Side-chain swaps in a nanobody against a bacterial DUF4180 domain-containing protein

The target is a bacterial DUF4180 domain-containing protein, or possibly one domain of it: MTDGTDTTGGTAGTDRAEHIGGTTVLFCAAEGPLIRGTQDALDVIGAASGAGAAWAAVPAGRLHEDFFRLRTGVAGEVTQKFAQYGVGLAVVGDIGAHTATGTALRDLVREGNRGSALWFVADPDELRARLSPATGDRARP

The starting nanobody, numbered sequentially along its chain, is: QLQLVESGGGLVQAGGSMRLSCAASRNVEVYLMGWHRQAPGKQRELVAKILFKGTGYADSVKGRFTISRDNTKNTVYLQMNSLKVEDTAVYYCAAFSPLTGKTYWGQGTQVTVSS

This is the structural model for those sequences.
Amino acid sequence: MTDGTDTTGGTAGTDRAEHIGGTTVLFCAAEGPLIRGTQDALDVIGAASGAGAAWAAVPAGRLHEDFFRLRTGVAGEVTQKFAQYGVGLAVVGDIGAHTATGTALRDLVREGNRGSALWFVADPDELRARLSPATGDRARP
Amino acid sequence: QLQLVESGGGLVQAGGSMRLSCAASRNVEVYLMGWHRQAPGKQRELVAKILFKGTGYADSVKGRFTISRDNTKNTVYLQMNSLKVEDTAVYYCAAFSPLTGKTYWGQGTQVTVSS
């Protein structure tokens, strides 16, 4: 009966917008078309725009395996579109099977997580924490 | 450079329907397209927006208004149903370019809803 956002990295049946720390995040449904290229990215970007969201939280299972194989170019293609439209991309969920076999992906995850546009987080609560650490930044004016 | 021309406004009785069109001078598929309105004495407000397959609406019009586009005609539409006197305003088409950060506006079309 209720939407699930607890441990799967996305909402169970529909996309859901949530306001966190002064920004809106679109939590994409756990079920839906795999994101394997530009058109799939644009569909998510459009949904985020419609919801007024500055971030799309995409369950790792919604991304085609080629996203995590950096030599395919899929991650570059997808993340470039998110950047062009000013929508942050948060990949939510366990990607350990992918990072265990590739140093390039581990480097991308580390560099992304140090930035402000592409994040890899274990679960929705980690994303919430990044966007609203303790309801007030330590550097609040 | 990008020109937007609204049409379809006019006088309509409360409860009625009206469709606005926004014809663009060139392809706008990659633009965030929107309809805004400005009632007398009020600030201009976003009414509806469309980017690719995604749409968004102001709470005051959800369920009554529908934005759509026909990329083969470079045209964006606003279907307005169950119109209320409060919907009376000048309606403007807008196109936002994510590549340049510029917003282009049409001249506006008056919609007047009489009781």

Nothing here is measured in a laboratory: every structure and every outcome is a computed prediction.

1. L32S, in the binder's CDR1 loop, is predicted to be very harmful. In the starting design L32 only grazes target S49, yet with serine in its place the nanobody can no longer be positioned on the target with confidence. So light a contact does not explain so large a loss. The leucine's nonpolar bulk may instead support the neighbouring binding loops. The starting design remains the running best.

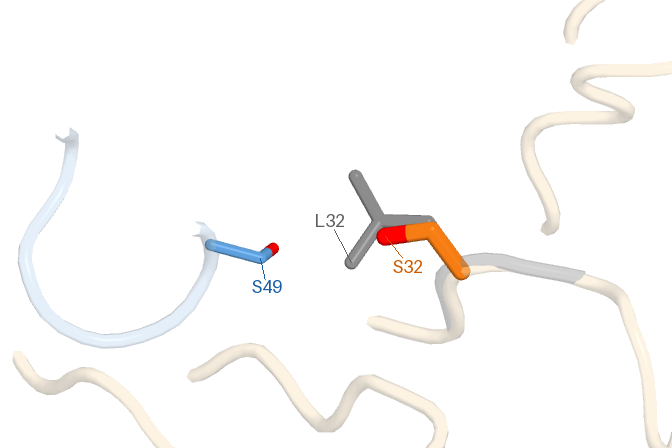
L32S laid onto the earlier design's pose, with the old side chain in gray, the new one in orange and target S49 in blue. Throughout, dashed lines are the polar contacts of just the one model drawn; some don't hold up in repeat predictions, and the text doesn't count them.

2. With L51T, in CDR2, the modelled interaction gets much weaker. Binder L51 lies against G46, S49 and Y85, all in helices of the target. Because glycine has no side chain, G46 leaves room for a nonpolar group to approach the helix closely. Threonine is shorter and more polar than leucine and probably cannot fill this space. The variant has no reliable binding pose, and leucine is kept.

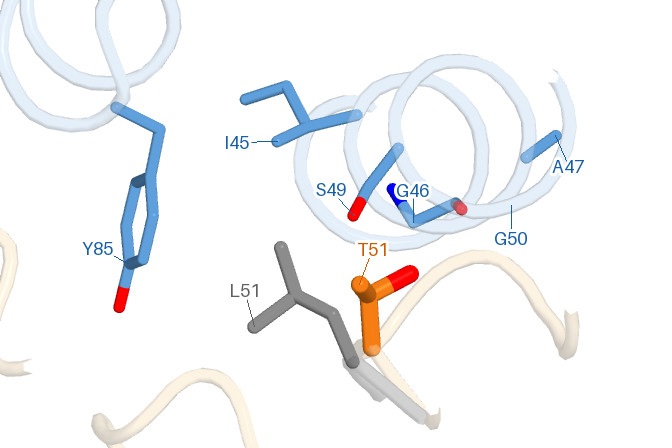
L51T superimposed on the earlier pose, among target I45, G46, A47, S49, G50 and Y85.

3. The CDR3 swap S97D comes out far ahead in the prediction. Neither the old serine nor the new aspartate makes a lasting contact with the target, so the contacts leave the gain unexplained. Aspartate can accept hydrogen bonds from nearby backbone amides, and one possibility is that it steadies the loop that presents binder P98 to target Y85. The variant becomes the running best, and D97 is carried forward.

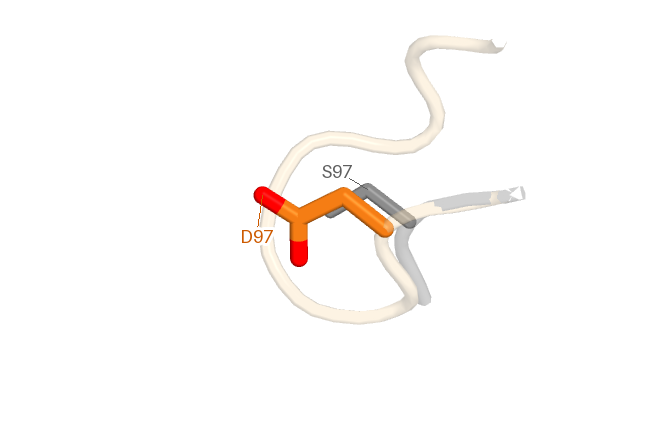
S97D in close-up, with no target residue near enough to be drawn.

4. Computed binding goes down sharply with F52M, in CDR2. The ring of binder F52 rests against target L42 and Y85, whereas methionine keeps L42 but loses Y85. Its neighbours change too: binder L51 trades target S49 for I45, and binder K53 loses both its packing and its salt bridge with target D43. This suggests that the broad, rigid ring helps to hold the whole loop in register, which a flexible side chain does poorly even when it is hydrophobic. F52 stays.

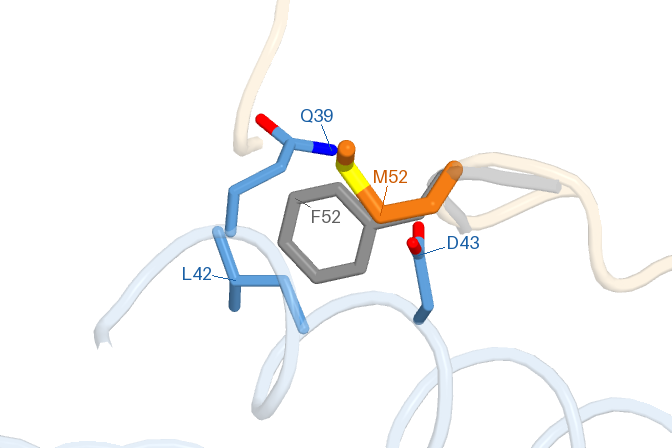
F52M near target Q39, L42 and D43, with the old binder laid onto the new pose.

5. F52V, at the same position, greatly reduces predicted binding, and no dependable arrangement of the complex emerges. Valine is nonpolar but probably too short to span target L42 and Y85 as phenylalanine does. Taken with the methionine variant, this implies that the site depends on size and shape as well as hydrophobicity. The running best is unchanged.

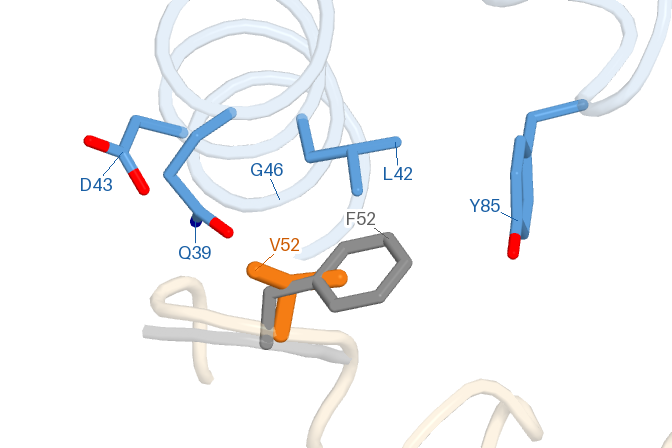
F52V overlaid on the earlier pose, with target Q39, L42, D43, G46 and Y85.

6. L32D, in CDR1, falls far behind the running best in the prediction. The leucine's faint contact with target S49 again offers little explanation for why the binder's placement becomes uncertain. Serine and aspartate both remove nonpolar bulk here, so a lost supporting role would fit both variants better than an effect of charge alone. The swap is dropped.

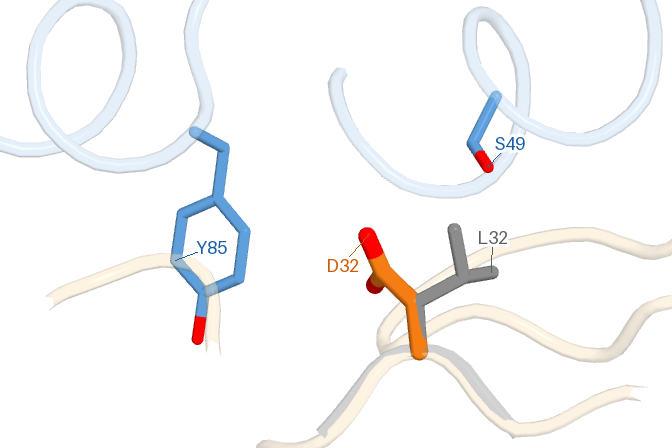
L32D set onto the earlier pose, beside target S49 and Y85.

7. The CDR2 swap L51I is predicted to be strongly harmful. Leucine's fit against target G46, S49 and Y85 gives way to a complex with no trustworthy geometry. Isoleucine has the same atoms as leucine and is similarly hydrophobic, but it branches at the carbon next to the backbone, while leucine branches one carbon further out. The likely lesson is that this helical surface is sensitive to where the bulk sits. L51 is retained.

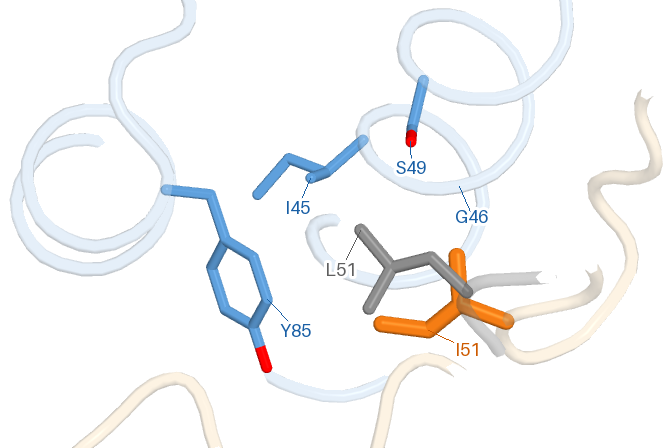
L51I with target I45, G46, S49 and Y85.

8. K49T, also in CDR2, makes the modelled interaction much weaker. In the running best, binder K49 donates a hydrogen bond to the backbone of target S49. Threonine can donate a hydrogen bond too, but its hydroxyl sits close to its own backbone and presumably cannot reach as far as the lysine's amino group. The variant cannot be placed reliably, so lysine stays.

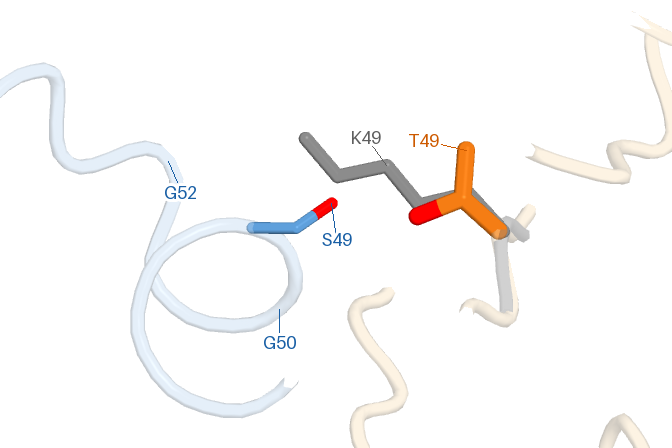
K49T laid over the earlier pose, near target S49, G50 and G52.

9. Predicted binding is greatly reduced by P98I, in CDR3. Binder P98 sits against target Y85, a common pairing of a proline ring with an aromatic one. Proline also restricts the backbone of its loop. Isoleucine supplies nonpolar surface but neither the ring nor the restraint, and losing either could explain why the binding pose becomes doubtful. The running best keeps P98.

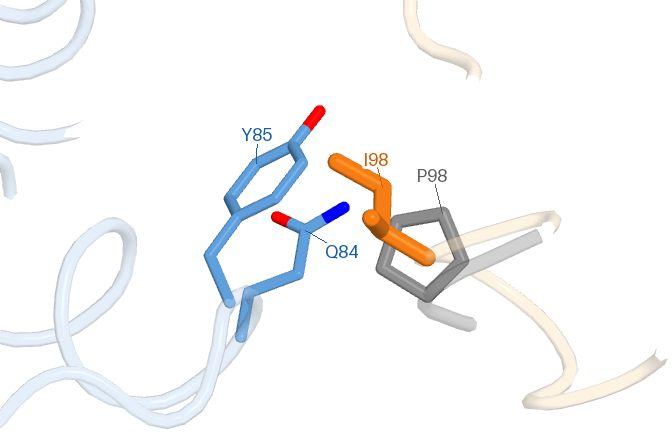
P98I superimposed on the earlier pose, next to target Q84 and Y85.

10. With L51N, in CDR2, computed binding drops steeply, and the nanobody has no well-defined position on the target. Asparagine branches at the same point as leucine, but it brings a polar amide to the patch formed by target G46, S49 and Y85. Burying an amide is costly unless it finds hydrogen-bond partners. Together, the threonine, isoleucine and asparagine variants suggest that both leucine's shape and its nonpolar character matter. The swap is not kept.

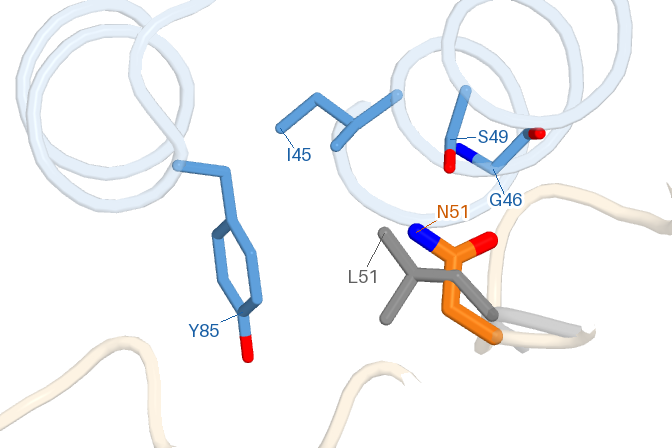
L51N overlaid on the earlier pose, with target I45, G46, S49 and Y85.

11. L99D, in CDR3, is predicted to be helpful. Binder L99 leans against target Q84 in the running best, and the aspartate replaces that packing with a hydrogen bond to the same residue. Glutamine is polar and can donate hydrogen bonds, so a carboxylate is plausibly a better partner for it than a hydrocarbon. This variant becomes the running best, carrying both D97 and D99.

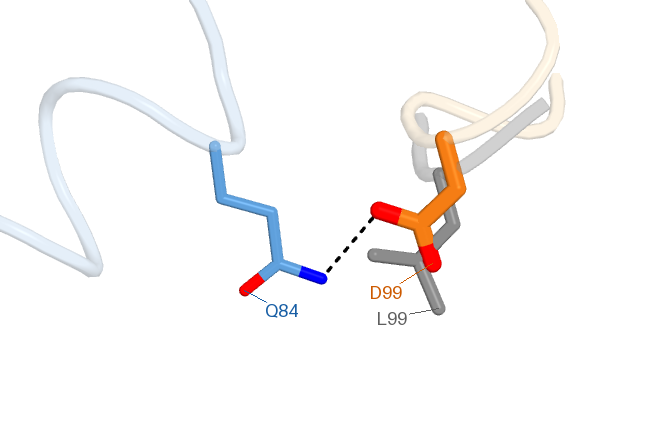
L99D beside target Q84.

12. The CDR2 swap K53P comes out far behind in the prediction. Binder K53 lies along target D43 and forms a salt bridge with it, whereas the proline variant yields no convincing pose. Proline removes the positive charge and the long side chain, and it also constrains the backbone right beside binder F52. This variant cannot separate those effects, and K53 is retained.

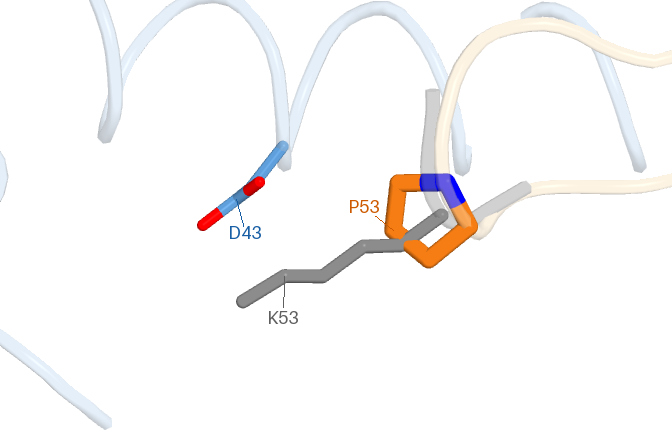
K53P next to target D43.

13. T100S, in CDR3, leaves predicted binding essentially unchanged. Neither threonine nor serine touches the target consistently. The swap keeps the hydroxyl and removes only a methyl group, which appears to matter little at this position. It is harmless in the prediction but brings no clear gain, so the running best keeps T100.

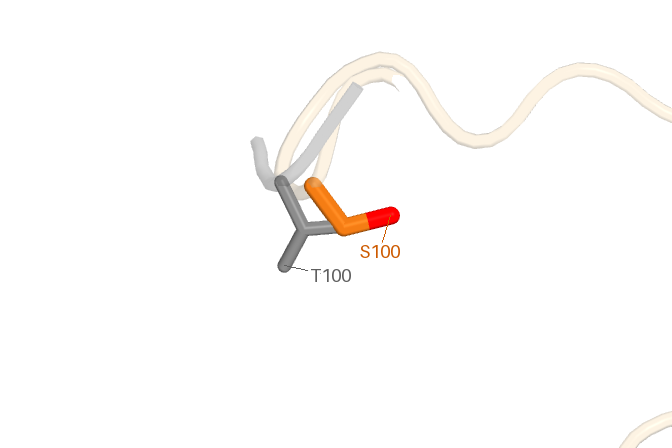
T100S in close-up, with no target residue within drawing range.

14. The modelled interaction gets far weaker with P98L, in CDR3. Proline's contact with target Y85 is replaced by an uncertain placement of the whole binder. Leucine branches differently from the isoleucine tried here earlier, yet it also loses heavily. That points to something specific to proline, probably its compact ring or its hold on the backbone. The swap is discarded.

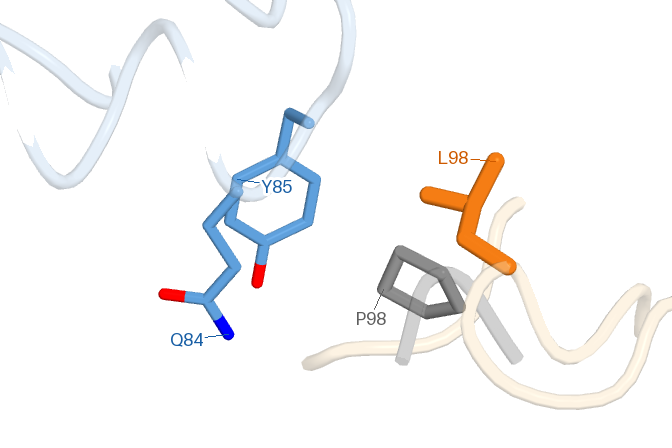
P98L with target Q84 and Y85.

15. T55N, in CDR2, is predicted to be very harmful. Both the threonine and the asparagine merely brush target G50, so the contacts do not account for the difference. Threonine's branched side chain may help to maintain the local backbone shape, although this is only an inference. T55 stays in the running best.

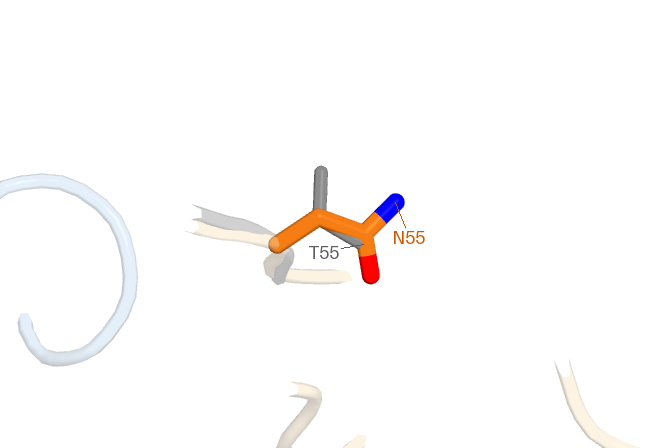
T55N in close-up, with no target residue close enough to appear.

16. Computed binding goes down with D99S, in CDR3, a clear loss though not a severe one. Binder D99 hydrogen-bonds to target Q84, while serine has no persistent contact with the target. Serine is polar, but it is shorter and uncharged, and it probably engages the glutamine less readily. Aspartate thus outranks both leucine and serine, consistent with a useful hydrogen bond, and it is kept.

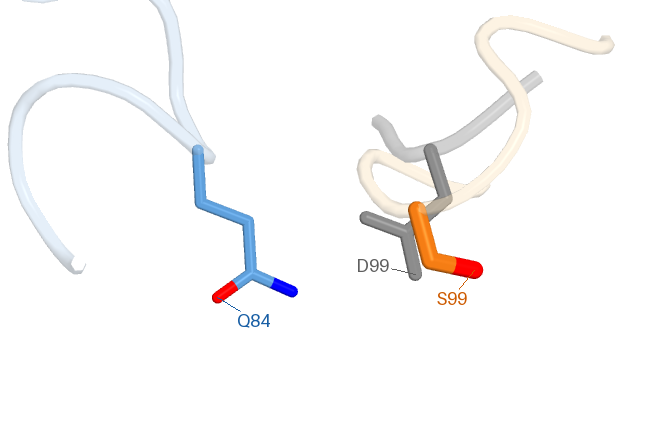
D99S beside target Q84.

17. P98E, in CDR3, reduces predicted binding by a wide margin. A flexible, charged side chain replaces the ring that meets target Y85, and the complex can no longer be modelled with confidence. Acidic residues are favoured on either side, at binder positions 97 and 99, so those gains are unlikely to reflect a general benefit of negative charge in this loop. As with isoleucine and leucine, the loss of proline itself is the simplest explanation. P98 remains.

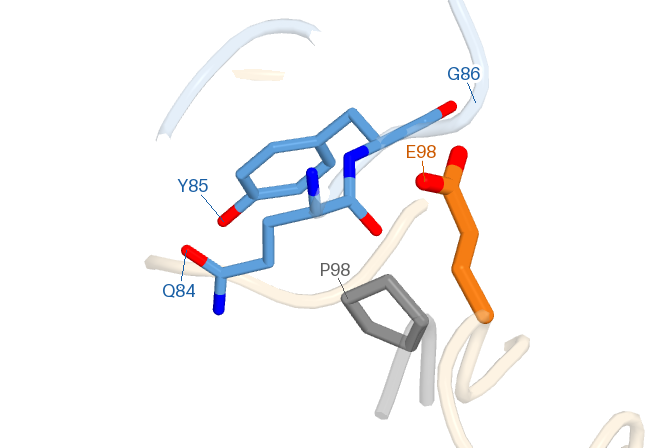
P98E laid onto the earlier pose, near target Q84, Y85 and G86.

18. K53R, in CDR2, ends up far behind the running best in the prediction. Arginine preserves the positive charge that binder K53 uses in its salt bridge with target D43, yet the variant has no reliable pose. Charge alone therefore seems insufficient. Arginine's larger, flat end group may not fit where lysine both packs against the aspartate and pairs with it. Lysine is kept.

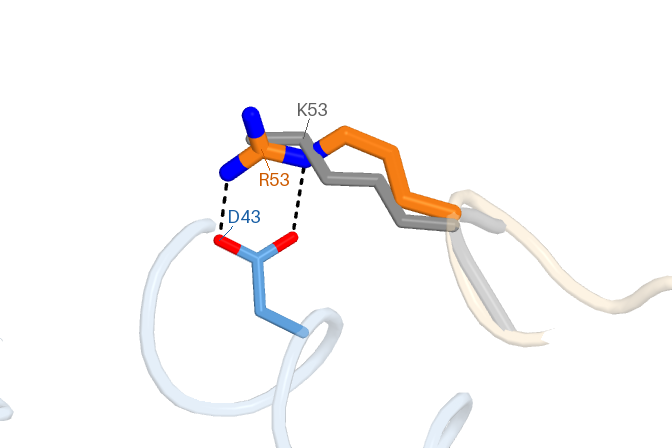
K53R next to target D43.

The best design overall is variant 11, which combines S97D and L99D. It comes out far ahead of the starting design in the prediction, and its interface is modelled with moderate confidence.

Its sequence is: QLQLVESGGGLVQAGGSMRLSCAASRNVEVYLMGWHRQAPGKQRELVAKILFKGTGYADSVKGRFTISRDNTKNTVYLQMNSLKVEDTAVYYCAAFDPDTGKTYWGQGTQVTVSS

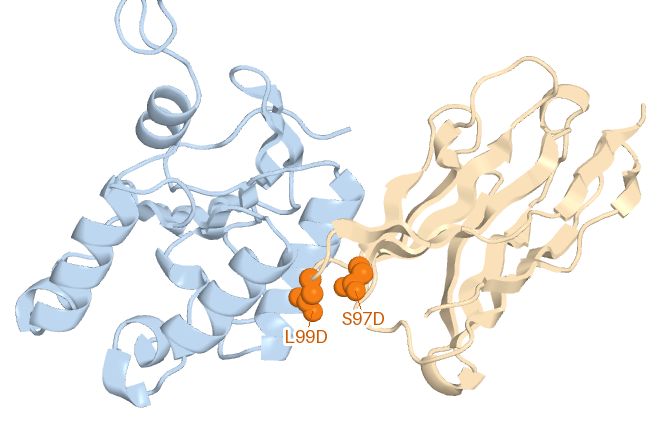
The whole final complex, with the target in pale blue, the binder in pale orange and the side chains that differ from the start, D97 and D99, as orange spheres.

Against this target, the predictions favour a binder whose CDR2 closely fits a mostly helical surface. They prefer leucine at binder position 51, against target G46, S49 and Y85, and the aromatic ring of phenylalanine at 52, across target L42 and Y85. Lysines flank this nonpolar centre: binder K49 reaches the backbone of target S49 and lies against G50, while binder K53 forms a salt bridge with target D43.

Target Y85 is the meeting point of the binder's loops, since it also contacts P98 in CDR3 and forms a hydrogen bond with the backbone of V30 in CDR1, a position left unvaried. In CDR3, the predictions favour proline at 98 between two aspartates. D99 offers a hydrogen-bond partner to target Q84, and D97 brings a large predicted gain without any lasting target contact.

The swaps to avoid, according to the predictions, are those that shorten K49, reshape L51 or make it polar, remove the ring of F52 or P98, or replace K53. Even changes as conservative as L51I and K53R are costly. Binder L32 and T55 are also best left in place, however slight their contacts appear. Of the swaps tried, only T100S, which makes no steady contact, leaves predicted binding about the same.